The target is a type II toxin-antitoxin system RelE/ParE family toxin from Rhizobium.

Target sequence: MVAYRFYARADEAQDKIWSDTVEASGEKPADACILGLHAYLQRLCRDRLIWRRLPQRLAVQRSAYIGRYEHHYVFLREFDSGDLGVMSVLQNV

Starting minibinder: SEPEERDRRLAAELAGKIEALVREKGIDPSLVEYLRRRLAKFEDQSPAEKNSIILELLKVRADELEAANQ

Computed backbone of the complex, before any changes:
């Protein structure tokens, strides 16, 4: 079964998103936001066909993908194992 | 309009951050030009959104460069 793993930058982004959302809306909306992100990532792991490829590659020889969950972009890669790598999470401006 | 003006200001601010990161981390400026050219064809993203995507990709690149230098 395909799994998802976070880069350190993506872990830090989740922590910041949670704390910013707590400040704005409280702990329950913040928890719901993070749980929803993880449910979205689980859906990506079940269906490789919905991964949206970015038009260009970074300096490495891997394809990069982008996803959107609510007001966030997720930046993704595929590991050799087939697992989903979450390289970063960006709050939409 | 006011939303378009705010987007232009944010886009310019993010462009400055891109340039600062490139200089600070020694990123090849041609990578930035490549990303700008490729993202120019993206529909449905504003200039500020495109610059924020570029900046985030460059931050990931900077992390990789720092890891390689250990």
């Amino acid at each position: 079964m395909v799994a998802y793993r976070f880069y350190a930058r993506a872990d830090e982004a989740q922590d910041k998103i949670w704390s910013d959302t707590v400040e704005a809306s409280g702990e329950k909306p913040a928890d719901a936001c993070i749980l929803g992100l993880h449910a979205y990532l689980q859906r990506l792991c079940r269906d490789r066909l919905i991964w949206r490829r970015l038009p260009q590659r970074l300096a490495v020889q891997r394809s990069a993908y982008i996803g959107r969950y609510e007001h966030h972009y997720v930046f993704l890669r595929e590991f050799d194992s087939g697992d989903l790598g979450v390289m970063s999470v960006l709050q939409n401006v | 309009s006011e939303p378009e003006e705010r987007d232009r200001r944010l886009a310019a601010e993010l462009a400055g951050k891109i340039e600062a990161l490139v200089r600070e981390k020694g990123i090849d400026p041609s990578l930035v030009e490549y990303l700008r050219r490729r993202l120019a064809k993206f529909e449905d993203q504003s200039p500020a959104e495109k610059n924020s995507i570029i900046l985030e990709l460059l931050k990931v690149r900077a992390d990789e460069l720092e890891a390689a230098n250990q």

All structures and outcomes here are computed by a model rather than measured, so real binding may differ.

## Mutant 1: E56F and L57I

Q: What do E56F and L57I do in the binder's third helix? The starting design is the baseline, and the model cannot place it reliably, so Glu56 and Leu57 have no assignable contacts.

A: The pair is predicted to diminish binding. Trading a charge for an aromatic ring and reshaping its neighbour leaves the placement uncertain.

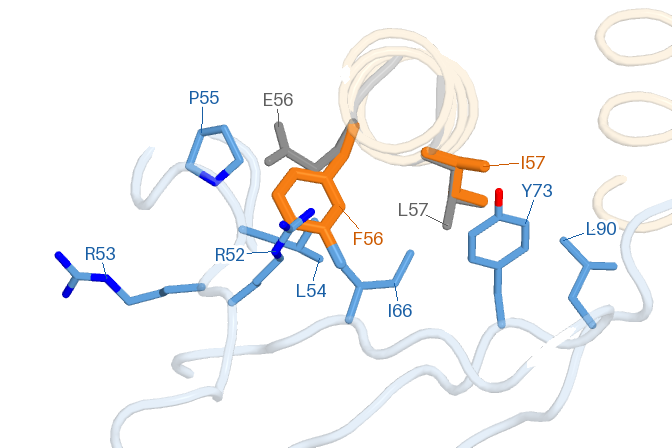
E56F and L57I near target Arg52, Leu54, Ile66 and Tyr73, with the old binder laid onto the new pose (old side chains gray, new ones orange, target residues blue). Only one of the repeated predictions is pictured each time, with dashes for its possible hydrogen bonds; the text follows the consensus of the predictions, so the two can differ.

## Mutant 2: L10H and E49Y

Q: How about L10H in helix 1 with E49Y in helix 3, two positions without known partners on the target?

A: Predicted binding is weaker. Both replacements introduce rings, but there is no dependable interface to explain the loss.

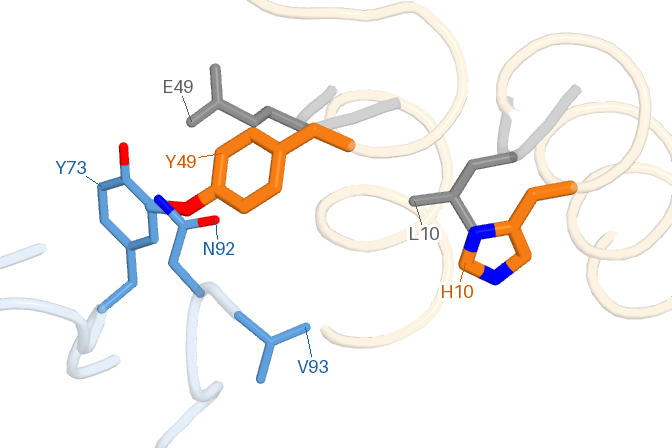
E49Y and L10H, with target Tyr73, Asn92 and Val93.

## Mutant 3: E64V

Q: What happens when E64V swaps an acid in helix 3 for a small hydrophobic side chain?

A: The mutant is a poorer predicted binder, still without a settled position. Valine branches close to the backbone and tends to suit helices badly, which may contribute.

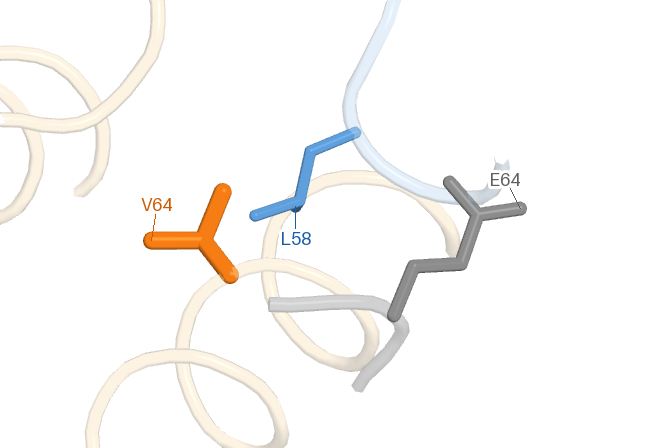
E64V near target Leu58, with the old binder laid onto the new pose.

## Mutant 4: R61K

Q: Does R61K, which exchanges one positive side chain for another in helix 3, matter?

A: Predicted binding is about the same. Neither residue has trustworthy contacts, and the baseline keeps Arg61.

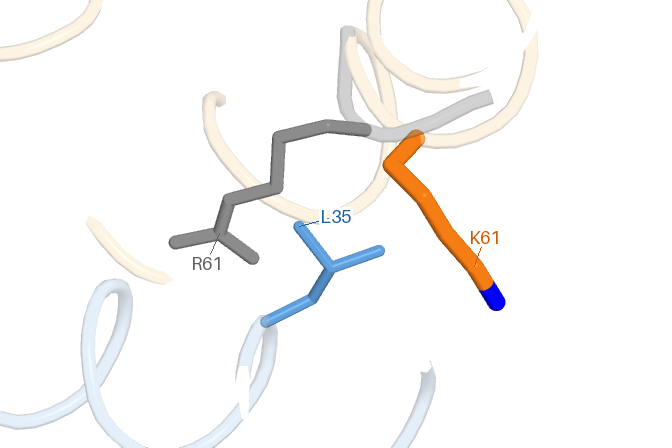
R61K near target Leu35, with the old binder laid onto the new pose.

## Mutant 5: Y34K and I53Y

Q: What if Y34K removes a tyrosine from helix 2 while I53Y adds one to helix 3?

A: By the model, this mutant is less likely to bind. Its placement stays unresolved, and the two effects cannot be separated.

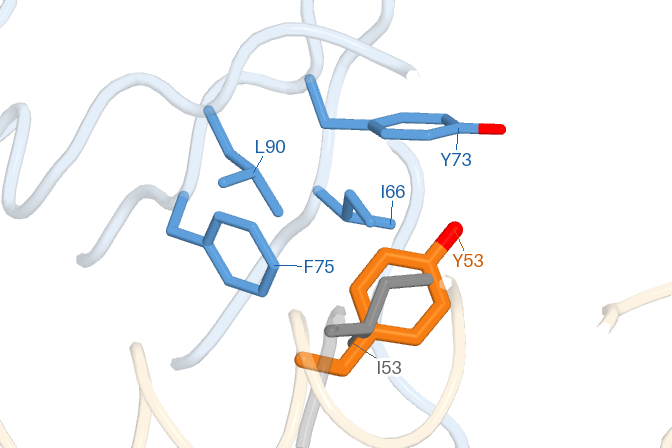
I53Y, with target Ile66, Tyr73, Phe75 and Leu90.

## Mutant 6: Y34T and E56Q

Q: How do two neutral, polar replacements, Y34T and E56Q, fare?

A: Together they are predicted to diminish binding. With no reliable contacts before or after, the cause is unclear.

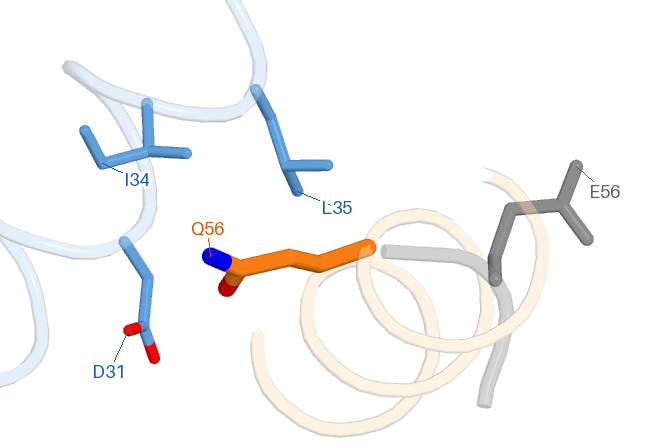
E56Q near target Asp31, Ile34 and Leu35, with the old binder laid onto the new pose.

## Mutant 7: L35M and E56Q

Q: What if E56Q comes with L35M, a more flexible hydrophobic residue in helix 2?

A: Predicted binding hardly changes, and the binder still has no clear site. Neither replacement is kept.

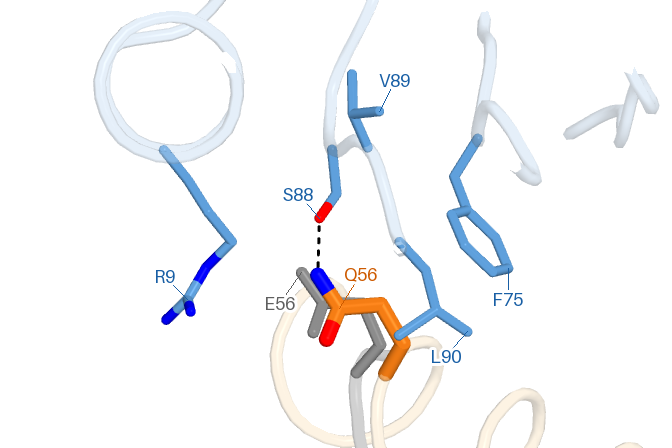
E56Q, with target Arg9, Phe75, Ser88 and Leu90.

## Mutant 8: K59Y

Q: What comes of K59Y, which turns a positive residue in helix 3 into an aromatic one?

A: The result is a poorer predicted binder. The modelled complex is too uncertain to suggest why.

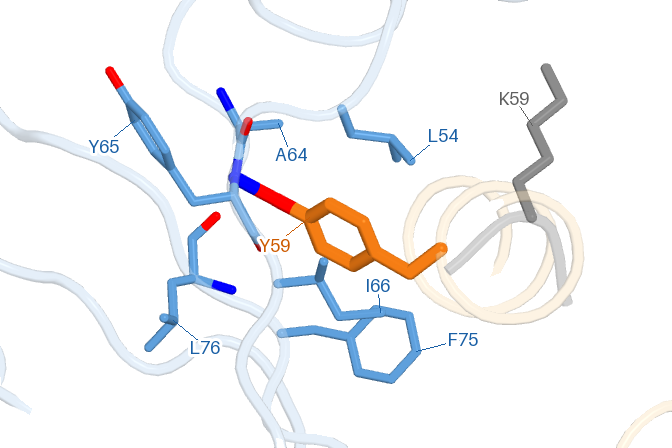
K59Y near target Leu54, Tyr65, Ile66 and Phe75, with the old binder laid onto the new pose.

## Mutant 9: L31I and Y34E

Q: How do L31I and Y34E affect things in helix 2? The baseline is still the starting design, where Leu31 and Tyr34 have no defined partners.

A: Predicted binding is far stronger, and both replacements enter the baseline. The binder now takes a definite position, with Ile31 grazing target Arg57 and Leu58, and Glu34 just reaching target Arg57.

An acid near that arginine plausibly offers an attraction that tyrosine, lysine and threonine cannot. Still, such light contacts hardly explain so large a gain, and neither replacement is tested alone.

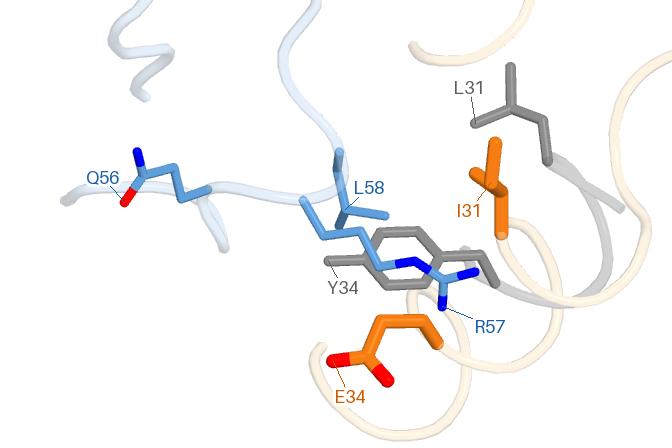
Y34E and L31I, with target Gln56, Arg57 and Leu58.

## Mutant 10: R38I

Q: Binder Arg38, in helix 2, rests against target Pro55. What does R38I do?

A: Predicted binding is essentially unchanged, so Arg38 stays. Ile38 meets target Leu54 as well as Pro55, but binder Glu43 loses its salt bridge to target Arg52, and binder Glu49 loses contact with target Val93. The hydrophobic gain and these losses may cancel.

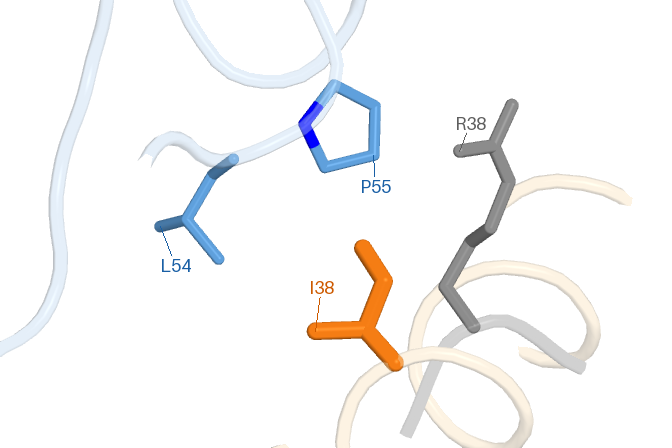
R38I, with target Leu54 and Pro55.

## Mutant 11: I53N

Q: Binder Ile53, in helix 3, sits against the rings of target Tyr73 and Phe75. What is the effect of I53N?

A: The model finds this mutant far less likely to bind and can no longer place it reliably. Asparagine is similar in size but polar, so it probably cannot stand in for isoleucine on this aromatic patch. The earlier loss with I53Y hints that shape matters too, though that mutant carries a second replacement.

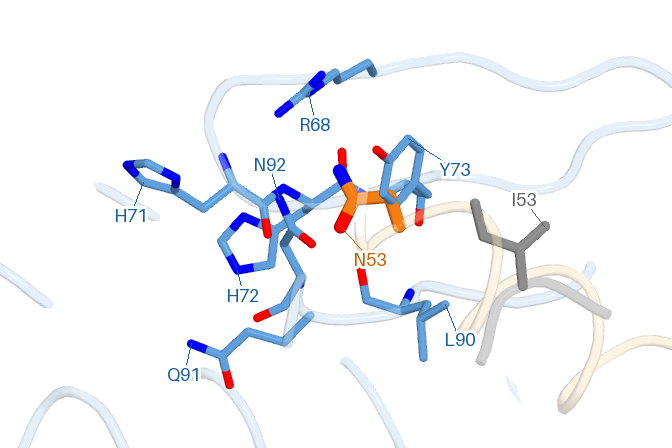
I53N laid onto the earlier design's pose, near target Arg68, Tyr73, Leu90 and Asn92.

## Mutant 12: E56V

Q: Binder Glu56 lies against target Phe75, Ser88 and Leu90, and hydrogen bonds to the serine. How does E56V fare?

A: It is predicted to diminish binding sharply, and the defined pose disappears. Glutamate appears to do two jobs, covering hydrophobic surface with its stem and accepting a hydrogen bond at its tip. Valine has neither the reach nor the polar tip.

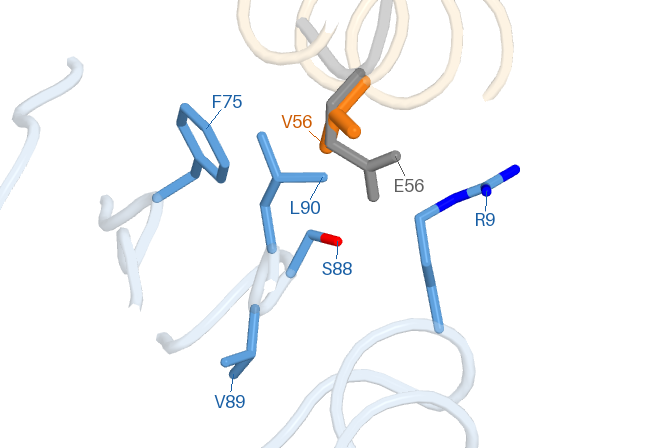
E56V laid onto the earlier design's pose, near target Arg9, Phe75, Ser88 and Leu90.

## Mutant 13: L57G and E64Q

Q: In helix 3, Leu57 contacts target Leu54 and Phe75, while Glu64 touches target Tyr7 and Val60 and hydrogen bonds to the tyrosine. What follows from L57G with E64Q?

A: This is a far better predicted binder, and it becomes the baseline. Gly57 only brushes target Leu58 and Phe75. Gln64 gives up the hydrogen bond but stays against target Tyr7 and Val60 and adds Met87. Elsewhere, the binder's own Val60 gains contact with target Phe75, while binder Glu43 loses its salt bridge to target Arg52.

Glycine usually destabilizes a helix, but removing bulk may let this one settle closer, and neutral glutamine may tolerate hydrophobic neighbours better than glutamate. The credit belongs to the pair.

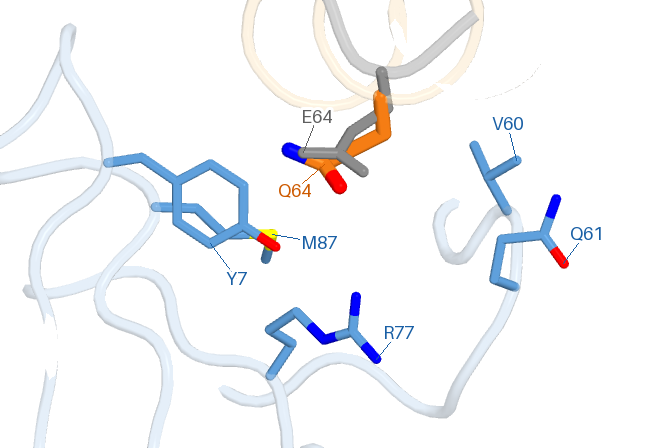
E64Q, with target Tyr7, Val60, Gln61, Arg77 and Met87.

## Mutant 14: L10F and Q64K

Q: Binder Leu10 touches target Val93, and binder Gln64 sits among target Tyr7, Val60 and Met87. What do L10F and Q64K do?

A: Predicted binding is much weaker, and the placement becomes uncertain. Phenylalanine may be too bulky, or lysine's charge may be unwelcome on a largely hydrophobic patch near target Arg77. Either or both could be responsible.

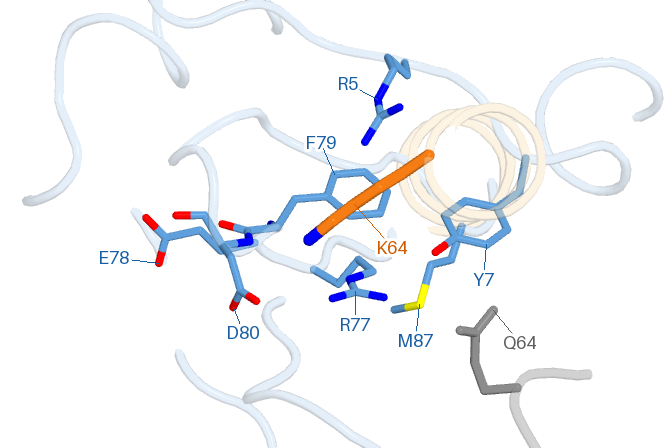
Q64K laid onto the earlier design's pose, near target Arg5, Tyr7, Arg77 and Met87.

## Mutant 15: E49F and L58M

Q: Binder Glu49 hydrogen bonds to target Asn92 and touches Val93, while binder Leu58 makes slight contact with the target's Leu58. How about E49F with L58M?

A: The mutant is a much poorer predicted binder. Phe49 spreads over target Tyr73, Leu90, Gln91 and Asn92 without the hydrogen bond, and Met58 keeps the same slight contact. Binder Leu10 leaves target Val93, and binder Asp28 and Ser30 lose their salt bridge and hydrogen bond to target Arg57.

Fitting the ring may shift the binder and cost more elsewhere than it gains locally, although methionine's part cannot be excluded.

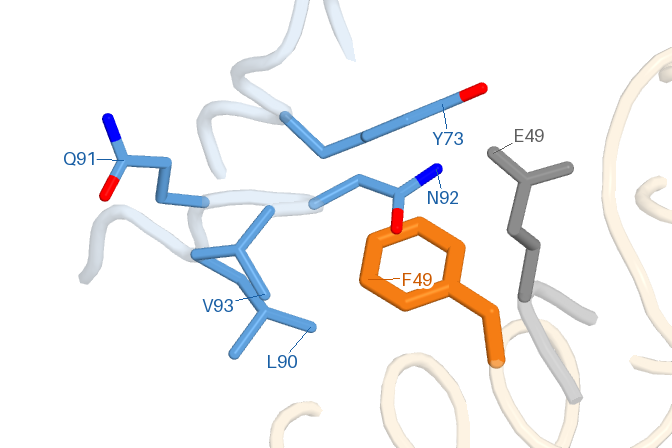
E49F, with target Tyr73, Leu90, Gln91, Asn92 and Val93.

## Mutant 16: R38F

Q: In the current baseline, Arg38 touches target Pro55 and hydrogen bonds to the backbone of target Arg53. What does R38F bring?

A: It is predicted to boost binding and joins the baseline. Phe38 forfeits the hydrogen bond but nestles against target Arg52, Arg53, Leu54, Pro55 and Ile66. Binder Glu34 now leans on target Arg57, while binder Lys59 comes near target Arg9, a possible repulsion.

A broad, flat ring probably fills the space beside this loop better than arginine. Isoleucine makes no difference on the earlier baseline, suggesting that hydrophobicity alone is not enough.

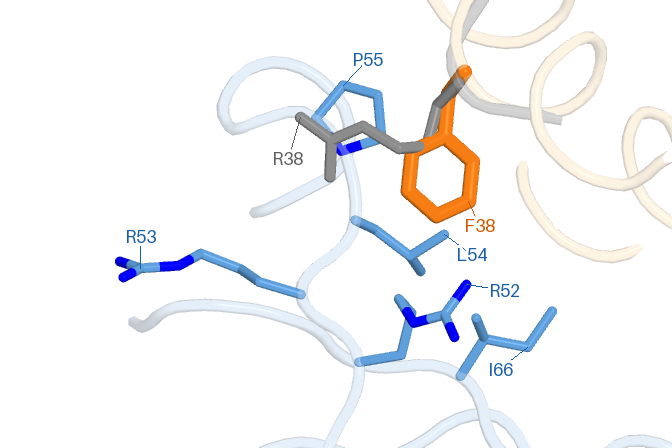
R38F, with target Arg52, Arg53, Leu54, Pro55 and Ile66.

## Mutant 17: R37E

Q: Binder Arg37, in helix 2, has no consistent contact with the target. What does reversing its charge with R37E do?

A: Predicted binding stays about level, and Arg37 is retained. Glu37 finds no steady partner either, so this position probably lies outside the interface.

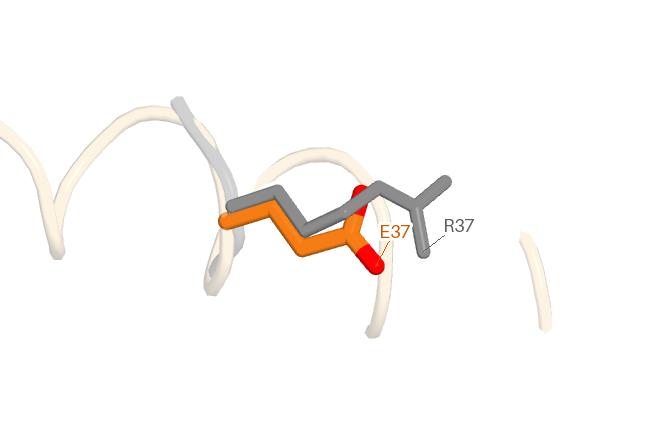
R37E, with no target residue close enough to be drawn.

## What this target wants

The best design overall is mutant 16, which carries L31I, Y34E, R38F, L57G and E64Q. It is a far better predicted binder than the start, with a confidently modelled interface.

Final sequence: SEPEERDRRLAAELAGKIEALVREKGIDPSIVEELRRFLAKFEDQSPAEKNSIILEGLKVRADQLEAANQ

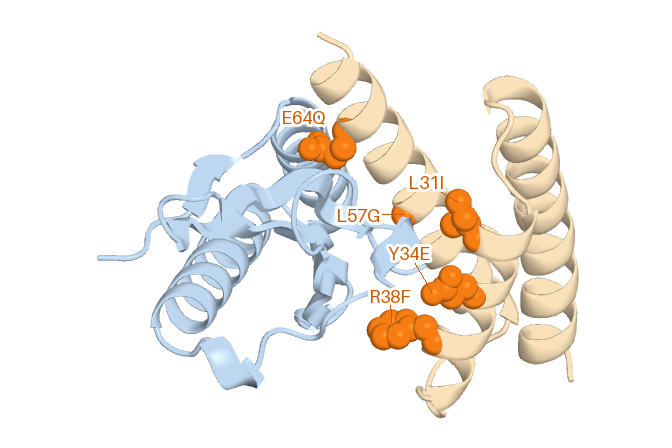
The whole final complex, with the target pale blue, the binder pale orange and side chains that differ from the start as orange spheres.

Along binder helix 2, the predictions favor an aromatic ring at position 38, against the target's Arg52 to Pro55 loop and Ile66, with hydrophobic Leu35 beside it. They also favor surrounding target Arg57 with acidic and polar groups: binder Asp28 and Glu34 form salt bridges, Ser30 adds a hydrogen bond, and Ile31 supplies nonpolar contact.

Along helix 3, they favor hydrophobic Ile53 on target Tyr73 and Phe75, and binder Val60 on target Phe75 and Met87. Positions 49 and 56 appear to need long side chains that can hydrogen bond to target Asn92 and Ser88, respectively. Tiny Gly57 and neutral Gln64 are favored as a pair.

The predictions argue against asparagine at binder position 53 and valine at 56 or 64. Rings at 10 or 49 and a positive charge at 64 also look best avoided, though that evidence comes only from paired replacements.